Substitutions in a nanobody directed at a Streptomyces DUF6296 protein

The starting design is a nanobody of 122 residues that rests its CDR3 loop against strands and loops of the target, a DUF6296 family protein from Streptomyces.

Target: MPDKERGAGHVVRYELVFQEPGGEDETVLVHRTDRTGPGGNPIYTDESGIVQAEISNQAEVRIIHTSRYQQPPTVKAVRVSP

Starting design: QVQLVESGGGVVQAGGSLRLSCAASGSDDMWMGEAWYRQAPGNVRRLVAAISSDEVRENYEDSVRGRFTISRDNAENTVSLQMNSLKPEDTAIYYCNVFRFNLDKGRFRKSWGQGTQVTVSS

Predicted complex (target, then binder):
Amino acid sequence: MPDKERGAGHVVRYELVFQEPGGEDETVLVHRTDRTGPGGNPIYTDESGIVQAEISNQAEVRIIHTSRYQQPPTVKAVRVSP
Amino acid sequence: QVQLVESGGGVVQAGGSLRLSCAASGSDDMWMGEAWYRQAPGNVRRLVAAISSDEVRENYEDSVRGRFTISRDNAENTVSLQMNSLKPEDTAIYYCNVFRFNLDKGRFRKSWGQGTQVTVSS
């Protein structure tokens, strides 16, 4: 097995933080799936499956929406420690 | 502000059916999807079913799969949960949950309804 598949970039969970200047941030816990997005990075989903994001090994986030990709201007992926 | 109104709860005998509805008002944000959660006394709120706004993805808790069906009505901006073959363990308060996204601001919000009681008697 290639080492990349066994260990490198294995982040199982992120907290997506939707930052709102002057207000409360909204957060969503997401878990890695076995699926890969159009950019070649893993797809993460929340408990309900409604929120889907492709997240790179540099924690770059692309929110997957129905017929359009949309990058929110203030979303961050924060690694969740065990 | 978004207001969510659940309806359709009530008392039903085991084996019966109920249809819950959730109507949203007061927002032009794009909807990402809707979910139903339930909470029995003394327990945490748990996911029952979810549907994405494009209706491509549906997700169900294992205990309700095959008995419950989530659906959307785009014309009335409502989400429904058809509950068939109800069991006493389905007794709970059912909550509507809506996931909204504002395209112009990139803002995500989750909104909850006040809940509707479902009681299944034997």

Each chain is numbered sequentially, without an antibody numbering scheme. All structures and binding effects here come from computation, not measurement.

In CDR3, the binder's F99 covers target I50 and V51, F108 lies on target F18, V28 and V51, and R107 and R109 form salt bridges with target E20. CDR2 and framework L47 meet the target's E47–I50 loop. Each mutant is built on and compared with the template, the best design so far. Substituted residues are always the binder's.

1. A50I/N59D alters CDR2, where A50 rests on target S48 and I50, and N59 hydrogen-bonds to the backbone of target E47. One would expect this mutant to bind far more weakly, and the template stays. No reliable pose emerges. Isoleucine may crowd the loop, or aspartate may repel its acidic residues.

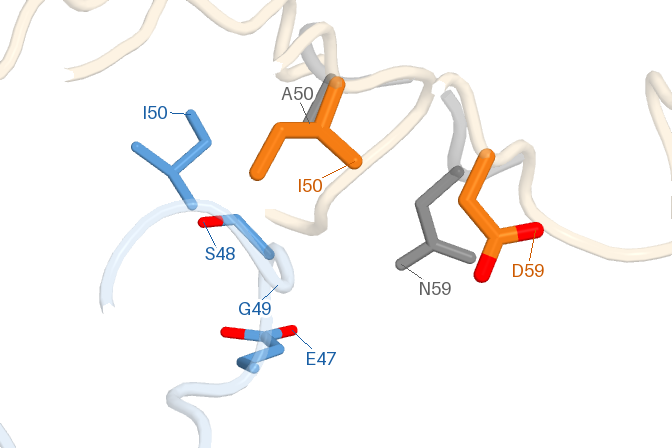
A50I/N59D beside target E47, S48, G49 and I50, with old side chains gray, new ones orange and target residues blue. The close-ups each come from a single predicted structure, whose polar contacts are dashed; some don't hold up in repeat predictions, and the text doesn't count them.

2. F101N/L103Y replaces two CDR3 residues that lie against target Q70, with F101 also reaching target P72. Once these are introduced, the predicted interaction persists almost unaltered, so the template is kept. Y103 still covers Q70, N101 only grazes it, and binder M30 leaves target H65. The ring at 101 appears dispensable here.

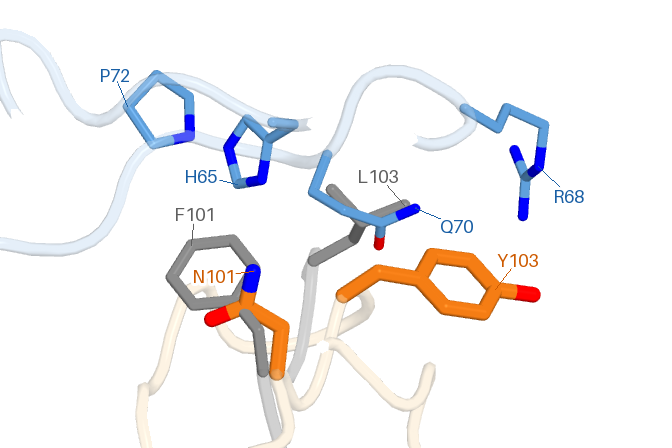
F101N/L103Y with target H65, R68, Q70 and P72.

3. M30E/F101Y/K110L changes M30, which leans on target H65, F101, on target Q70 and P72, and K110, which hydrogen-bonds to the backbone of target T27. Under this mutant, interaction is predicted to be favoured, and it becomes the template. The pose shifts: L110 nestles against target V28, I50 and V51, with a backbone hydrogen bond to target E26. E30 hydrogen-bonds to target S67, while Y101 has no lasting contact. Binder M32 gains target H65, and F99 gains target F18 and I63. Leucine plausibly suits this nonpolar patch better than lysine, though no substitution is tested alone.

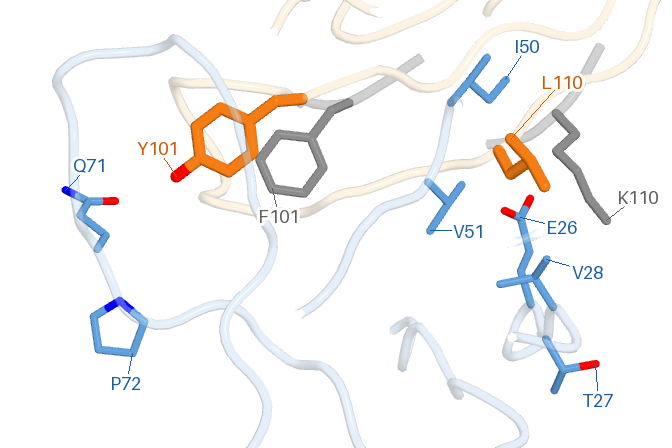
F101Y/K110L with target E26, T27, V28, I50, V51 and P72.

4. G33Q/F99I/G106A replaces F99, now set among target F18, I50, V51 and I63, and two glycines: G33 grazes target I50, and G106 target P72 and P73. One would expect much weaker binding, and the mutant is dropped. Its placement is uncertain. Isoleucine may underfill the ring's space, or the loops may need their glycines.

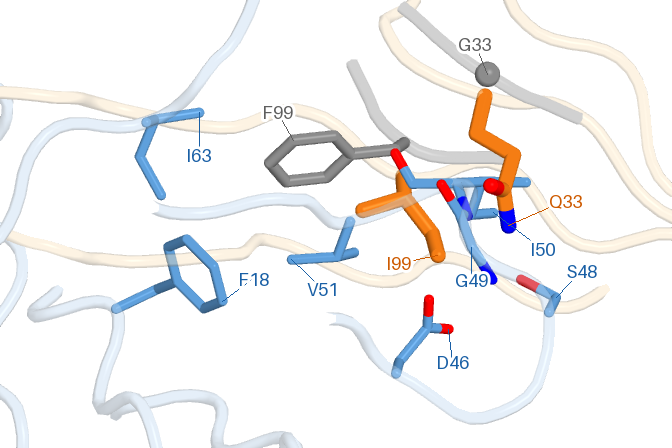
G33Q/F99I with target F18, I50, V51 and I63.

5. S52D/V98T changes S52, hydrogen-bonded to target Q52, and V98, which brushes target I50. With these in place, the modelled interaction is about as strong, and the template stands. D52 just reaches target H65, T98 has no steady partner, and binder L47 gains a backbone hydrogen bond to target E47. Neither original contact seems essential.

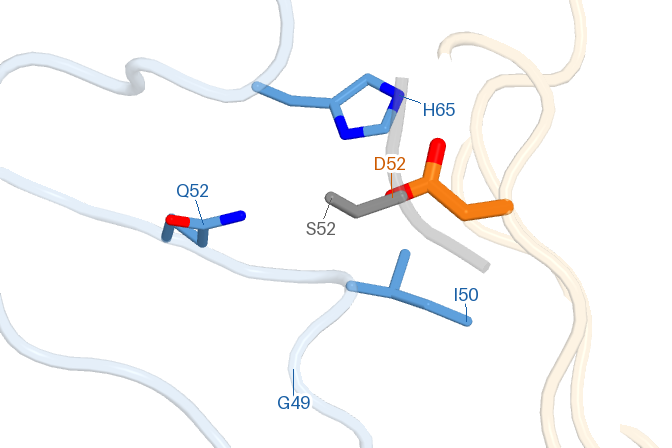
S52D with target G49, I50, Q52 and H65.

6. M32F/G33A/F99T alters M32, on target H65, G33, beside target I50, and F99, in the nonpolar patch. Interaction is predicted to be strongly disfavoured, leaving the template unchanged. The pose is unreliable. Small, polar threonine would cover the patch poorly, but as in mutant 4, G33 and F99 change together and cannot be judged separately.

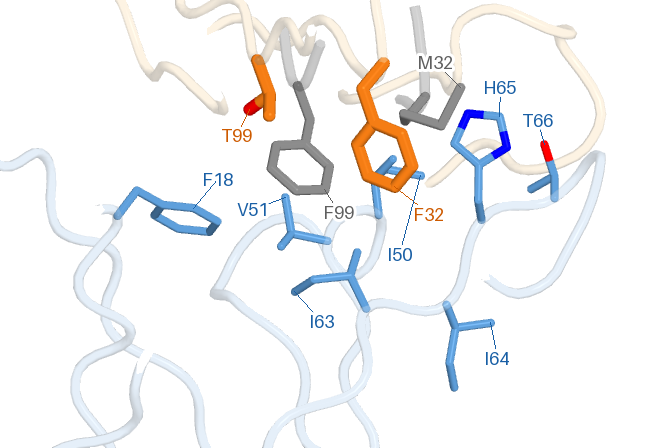
M32F/F99T with target F18, I50, V51, I63 and H65.

7. F99Y/R107H adds a hydroxyl to the ring lying on target F18, I50, V51 and I63, and replaces an arginine paired with target E20. One would expect weaker binding, so the template remains. In a shifted pose, Y99 hydrogen-bonds to target D46 and S48 and keeps I50 and V51, but leaves F18 and I63. H107 rests on E20 without a salt bridge and bonds to the backbone of target Q19. The new hydrogen bonds apparently do not repay the lost packing and charge pairing.

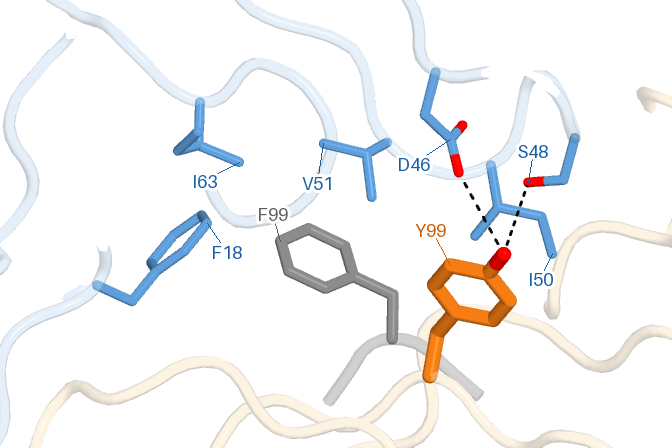
F99Y with target F18, D46, S48, I50, V51 and I63.

8. Y101G removes a CDR3 ring that has no lasting target contact. Without it, the computed interaction is essentially unchanged, and the template keeps Y101. Glycine finds no partner either, but binder L103 settles on target H65 and R68, and G106 makes a backbone hydrogen bond to target T74. The loop seems able to adapt.

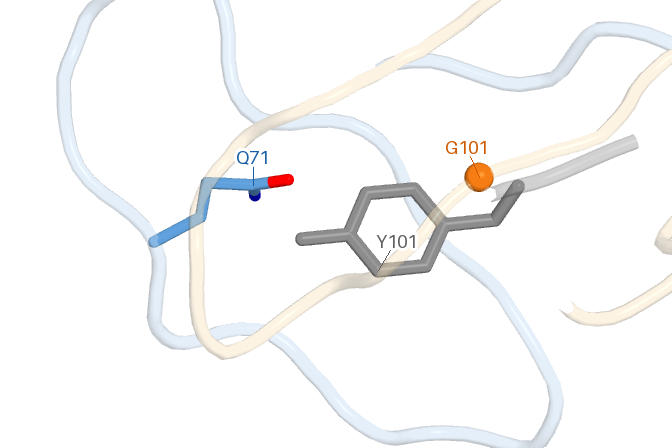
Y101G near target Q71.

9. D54V/F108P/L110P replaces D54, hydrogen-bonded to target Q52, F108, on target F18, I63 and H65, and L110, which meets target V28, I50 and V51 and bonds through its backbone to target E26. The prediction strongly disfavours this mutant, which is discarded. No dependable pose is found. Prolines lack a backbone NH and offer less nonpolar surface, so they probably disrupt CDR3, although D54V may contribute.

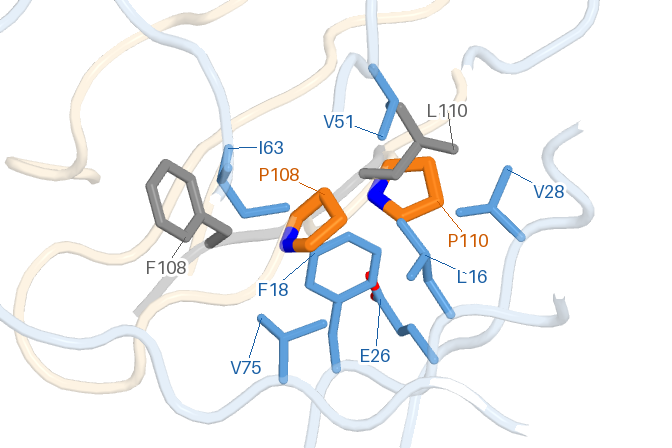
F108P/L110P with target F18, E26, V28, V51 and I63.

10. S52N/G106R changes the serine bonded to target Q52 and the glycine skimming target P72 and P73. One would expect tighter binding, and this mutant becomes the template. N52 hydrogen-bonds to the backbone of target G49, while R106 only brushes target Q70 and P72. The amide may anchor CDR2 better than serine or the earlier aspartate, but the credit cannot be divided.

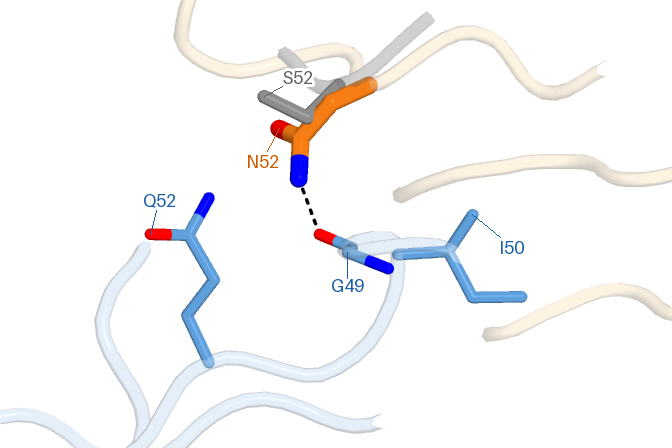
S52N with target G49, I50 and Q52.

11. R100T/F108Y alters R100, which has no steady partner, and F108, which lies on target F18, I63, H65 and P72. Once both are introduced, the predicted interaction strengthens, giving a new template. Y108 keeps those contacts, adds target V75 and hydrogen-bonds to H65. Binder E30 also bonds to H65, and Y101 moves from target Y69 onto H65 and R68. Unlike Y99, this tyrosine gains a bond without losing packing, a likely benefit, though T100 could help without touching the target.

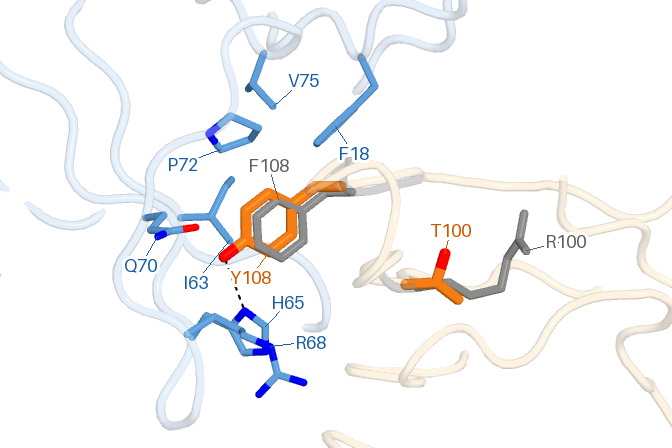
R100T/F108Y with target F18, I63, H65, P72 and V75.

12. L110Q puts an amide in place of the leucine on target F18 and V28. Interaction is predicted to be heavily disfavoured, and L110 is retained. The pose shifts and Q110 merely skims target E26, T27 and V28. Binder E30 and M32 lose target H65, and A35 loses target I50, although R107 regains its salt bridge to target E20. This single substitution suggests that the pose adopted since lysine was replaced depends on nonpolar packing at 110.

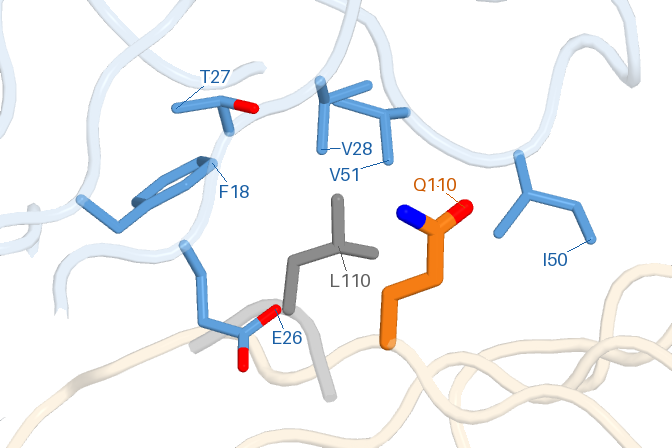
L110Q with target F18, E26, T27 and V28.

13. D54V/Y108K replaces D54, now hydrogen-bonded to target T66, and Y108, spread across target F18, I63, H65, P72 and V75. One would expect far weaker binding, so the template stays. The complex cannot be placed with confidence. Lysine probably suits this largely nonpolar site poorly, and valine cannot make aspartate's side-chain bond.

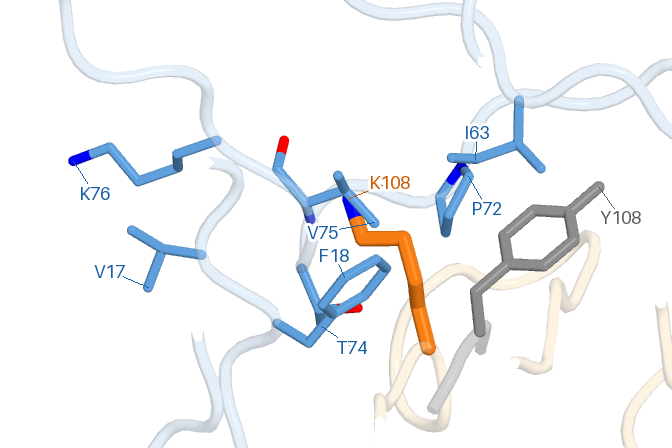
Y108K with target F18, I63, P72 and V75.

14. A35G/N97P changes A35, which sits against target I50, and N97, which touches it lightly. With these substitutions the predicted interaction weakens sharply, and they are not kept. No trustworthy pose results. Losing the methyl group may leave a gap, and proline may distort the base of CDR3.

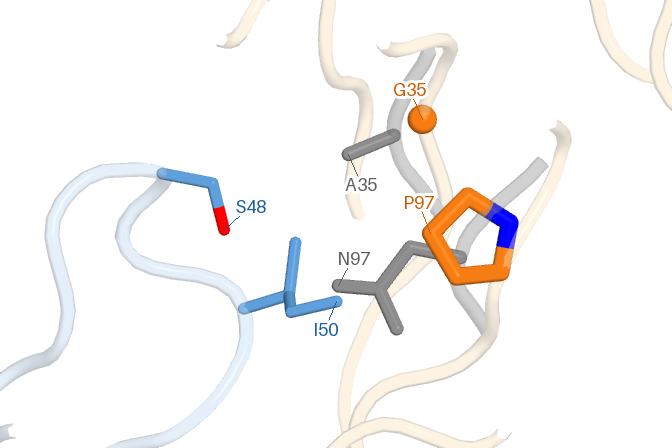
A35G/N97P with target S48 and I50.

15. G33N/N97I enlarges G33 and makes position 97 nonpolar; both original residues graze target I50. Interaction is expected to be greatly disfavoured, and the template holds. The pose is again uncertain. Such light contacts do not explain the loss; these residues may instead support the binder's loop shapes.

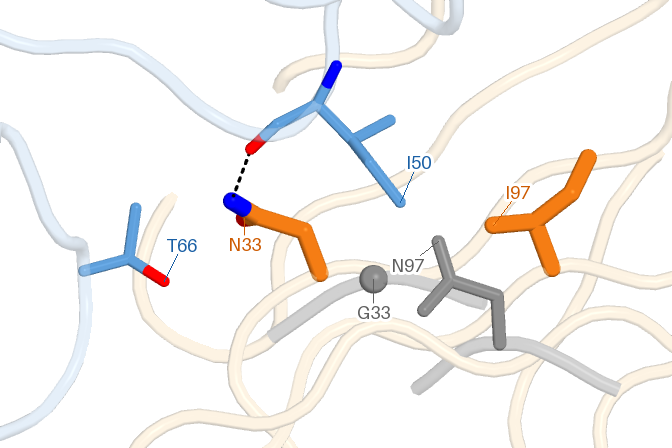
G33N/N97I with target I50 and T66.

16. S53L changes a CDR2 serine with no steady target contact. One would expect this mutant to bind more tightly, and it becomes the template. L53 has no steady contact either, but neighbouring D54 now rests on target H65 and T66 and adds a hydrogen bond to the T66 backbone. Leucine probably acts indirectly, by positioning the loop.

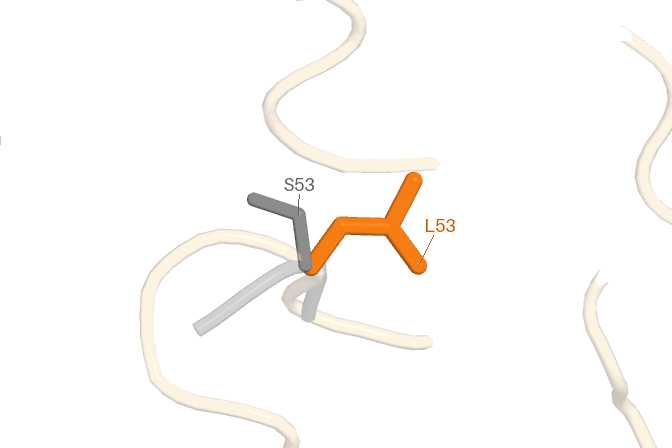
S53L, with no target residue close enough to be drawn.

17. M32I/D54V alters M32, on target H65, and D54, which touches H65 and bonds to both the side chain and backbone of target T66. Once these are introduced, the modelled interaction weakens, and the template is kept. I32 maintains its contact, but V54 only grazes H65, and binder Y101 and L103 lose target R68. The missing T66 bonds are the likeliest cause, though M32I may contribute.

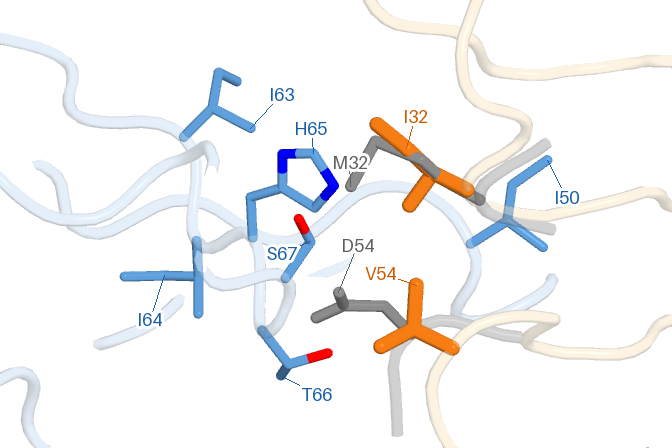
M32I/D54V with target I63, H65, T66 and S67.

The best design overall is mutant 16, carrying M30E/S52N/S53L/R100T/F101Y/G106R/F108Y/K110L. It has a confidently modelled interface and is predicted to bind far better than the starting design.

Final design: QVQLVESGGGVVQAGGSLRLSCAASGSDDEWMGEAWYRQAPGNVRRLVAAINLDEVRENYEDSVRGRFTISRDNAENTVSLQMNSLKPEDTAIYYCNVFTYNLDKRRYRLSWGQGTQVTVSS

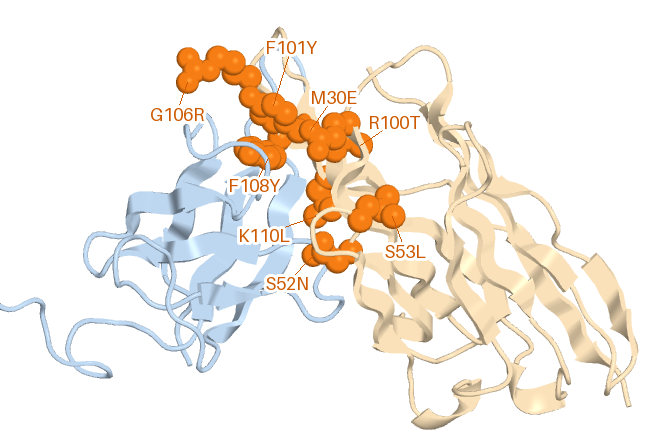
The whole final complex, with the target pale blue, the binder pale orange and side chains that differ from the start as orange spheres.

For this target, the predictions favour nonpolar cover over its F18, V28, I50, V51 and I63, supplied by the binder's phenylalanine at 99, leucine at 110 and aromatic ring at 108, where tyrosine also bonds to target H65. Around that core they favour specific polar partners: binder D54 for target T66, N52 for the target G49 backbone, E30 for target H65, E55 for target R35 and R109 for target E20. Leucine at binder position 53 appears to help indirectly, while position 101 tolerated change where tested.

The predictions argue against glutamine at binder position 110. With less certainty, because the substitutions came in groups, they also disfavour replacing F99 or D54, putting lysine at 108 or proline at 97, 108 or 110, and disturbing the small G33, A35 and A50 beside the target's S48–I50 loop.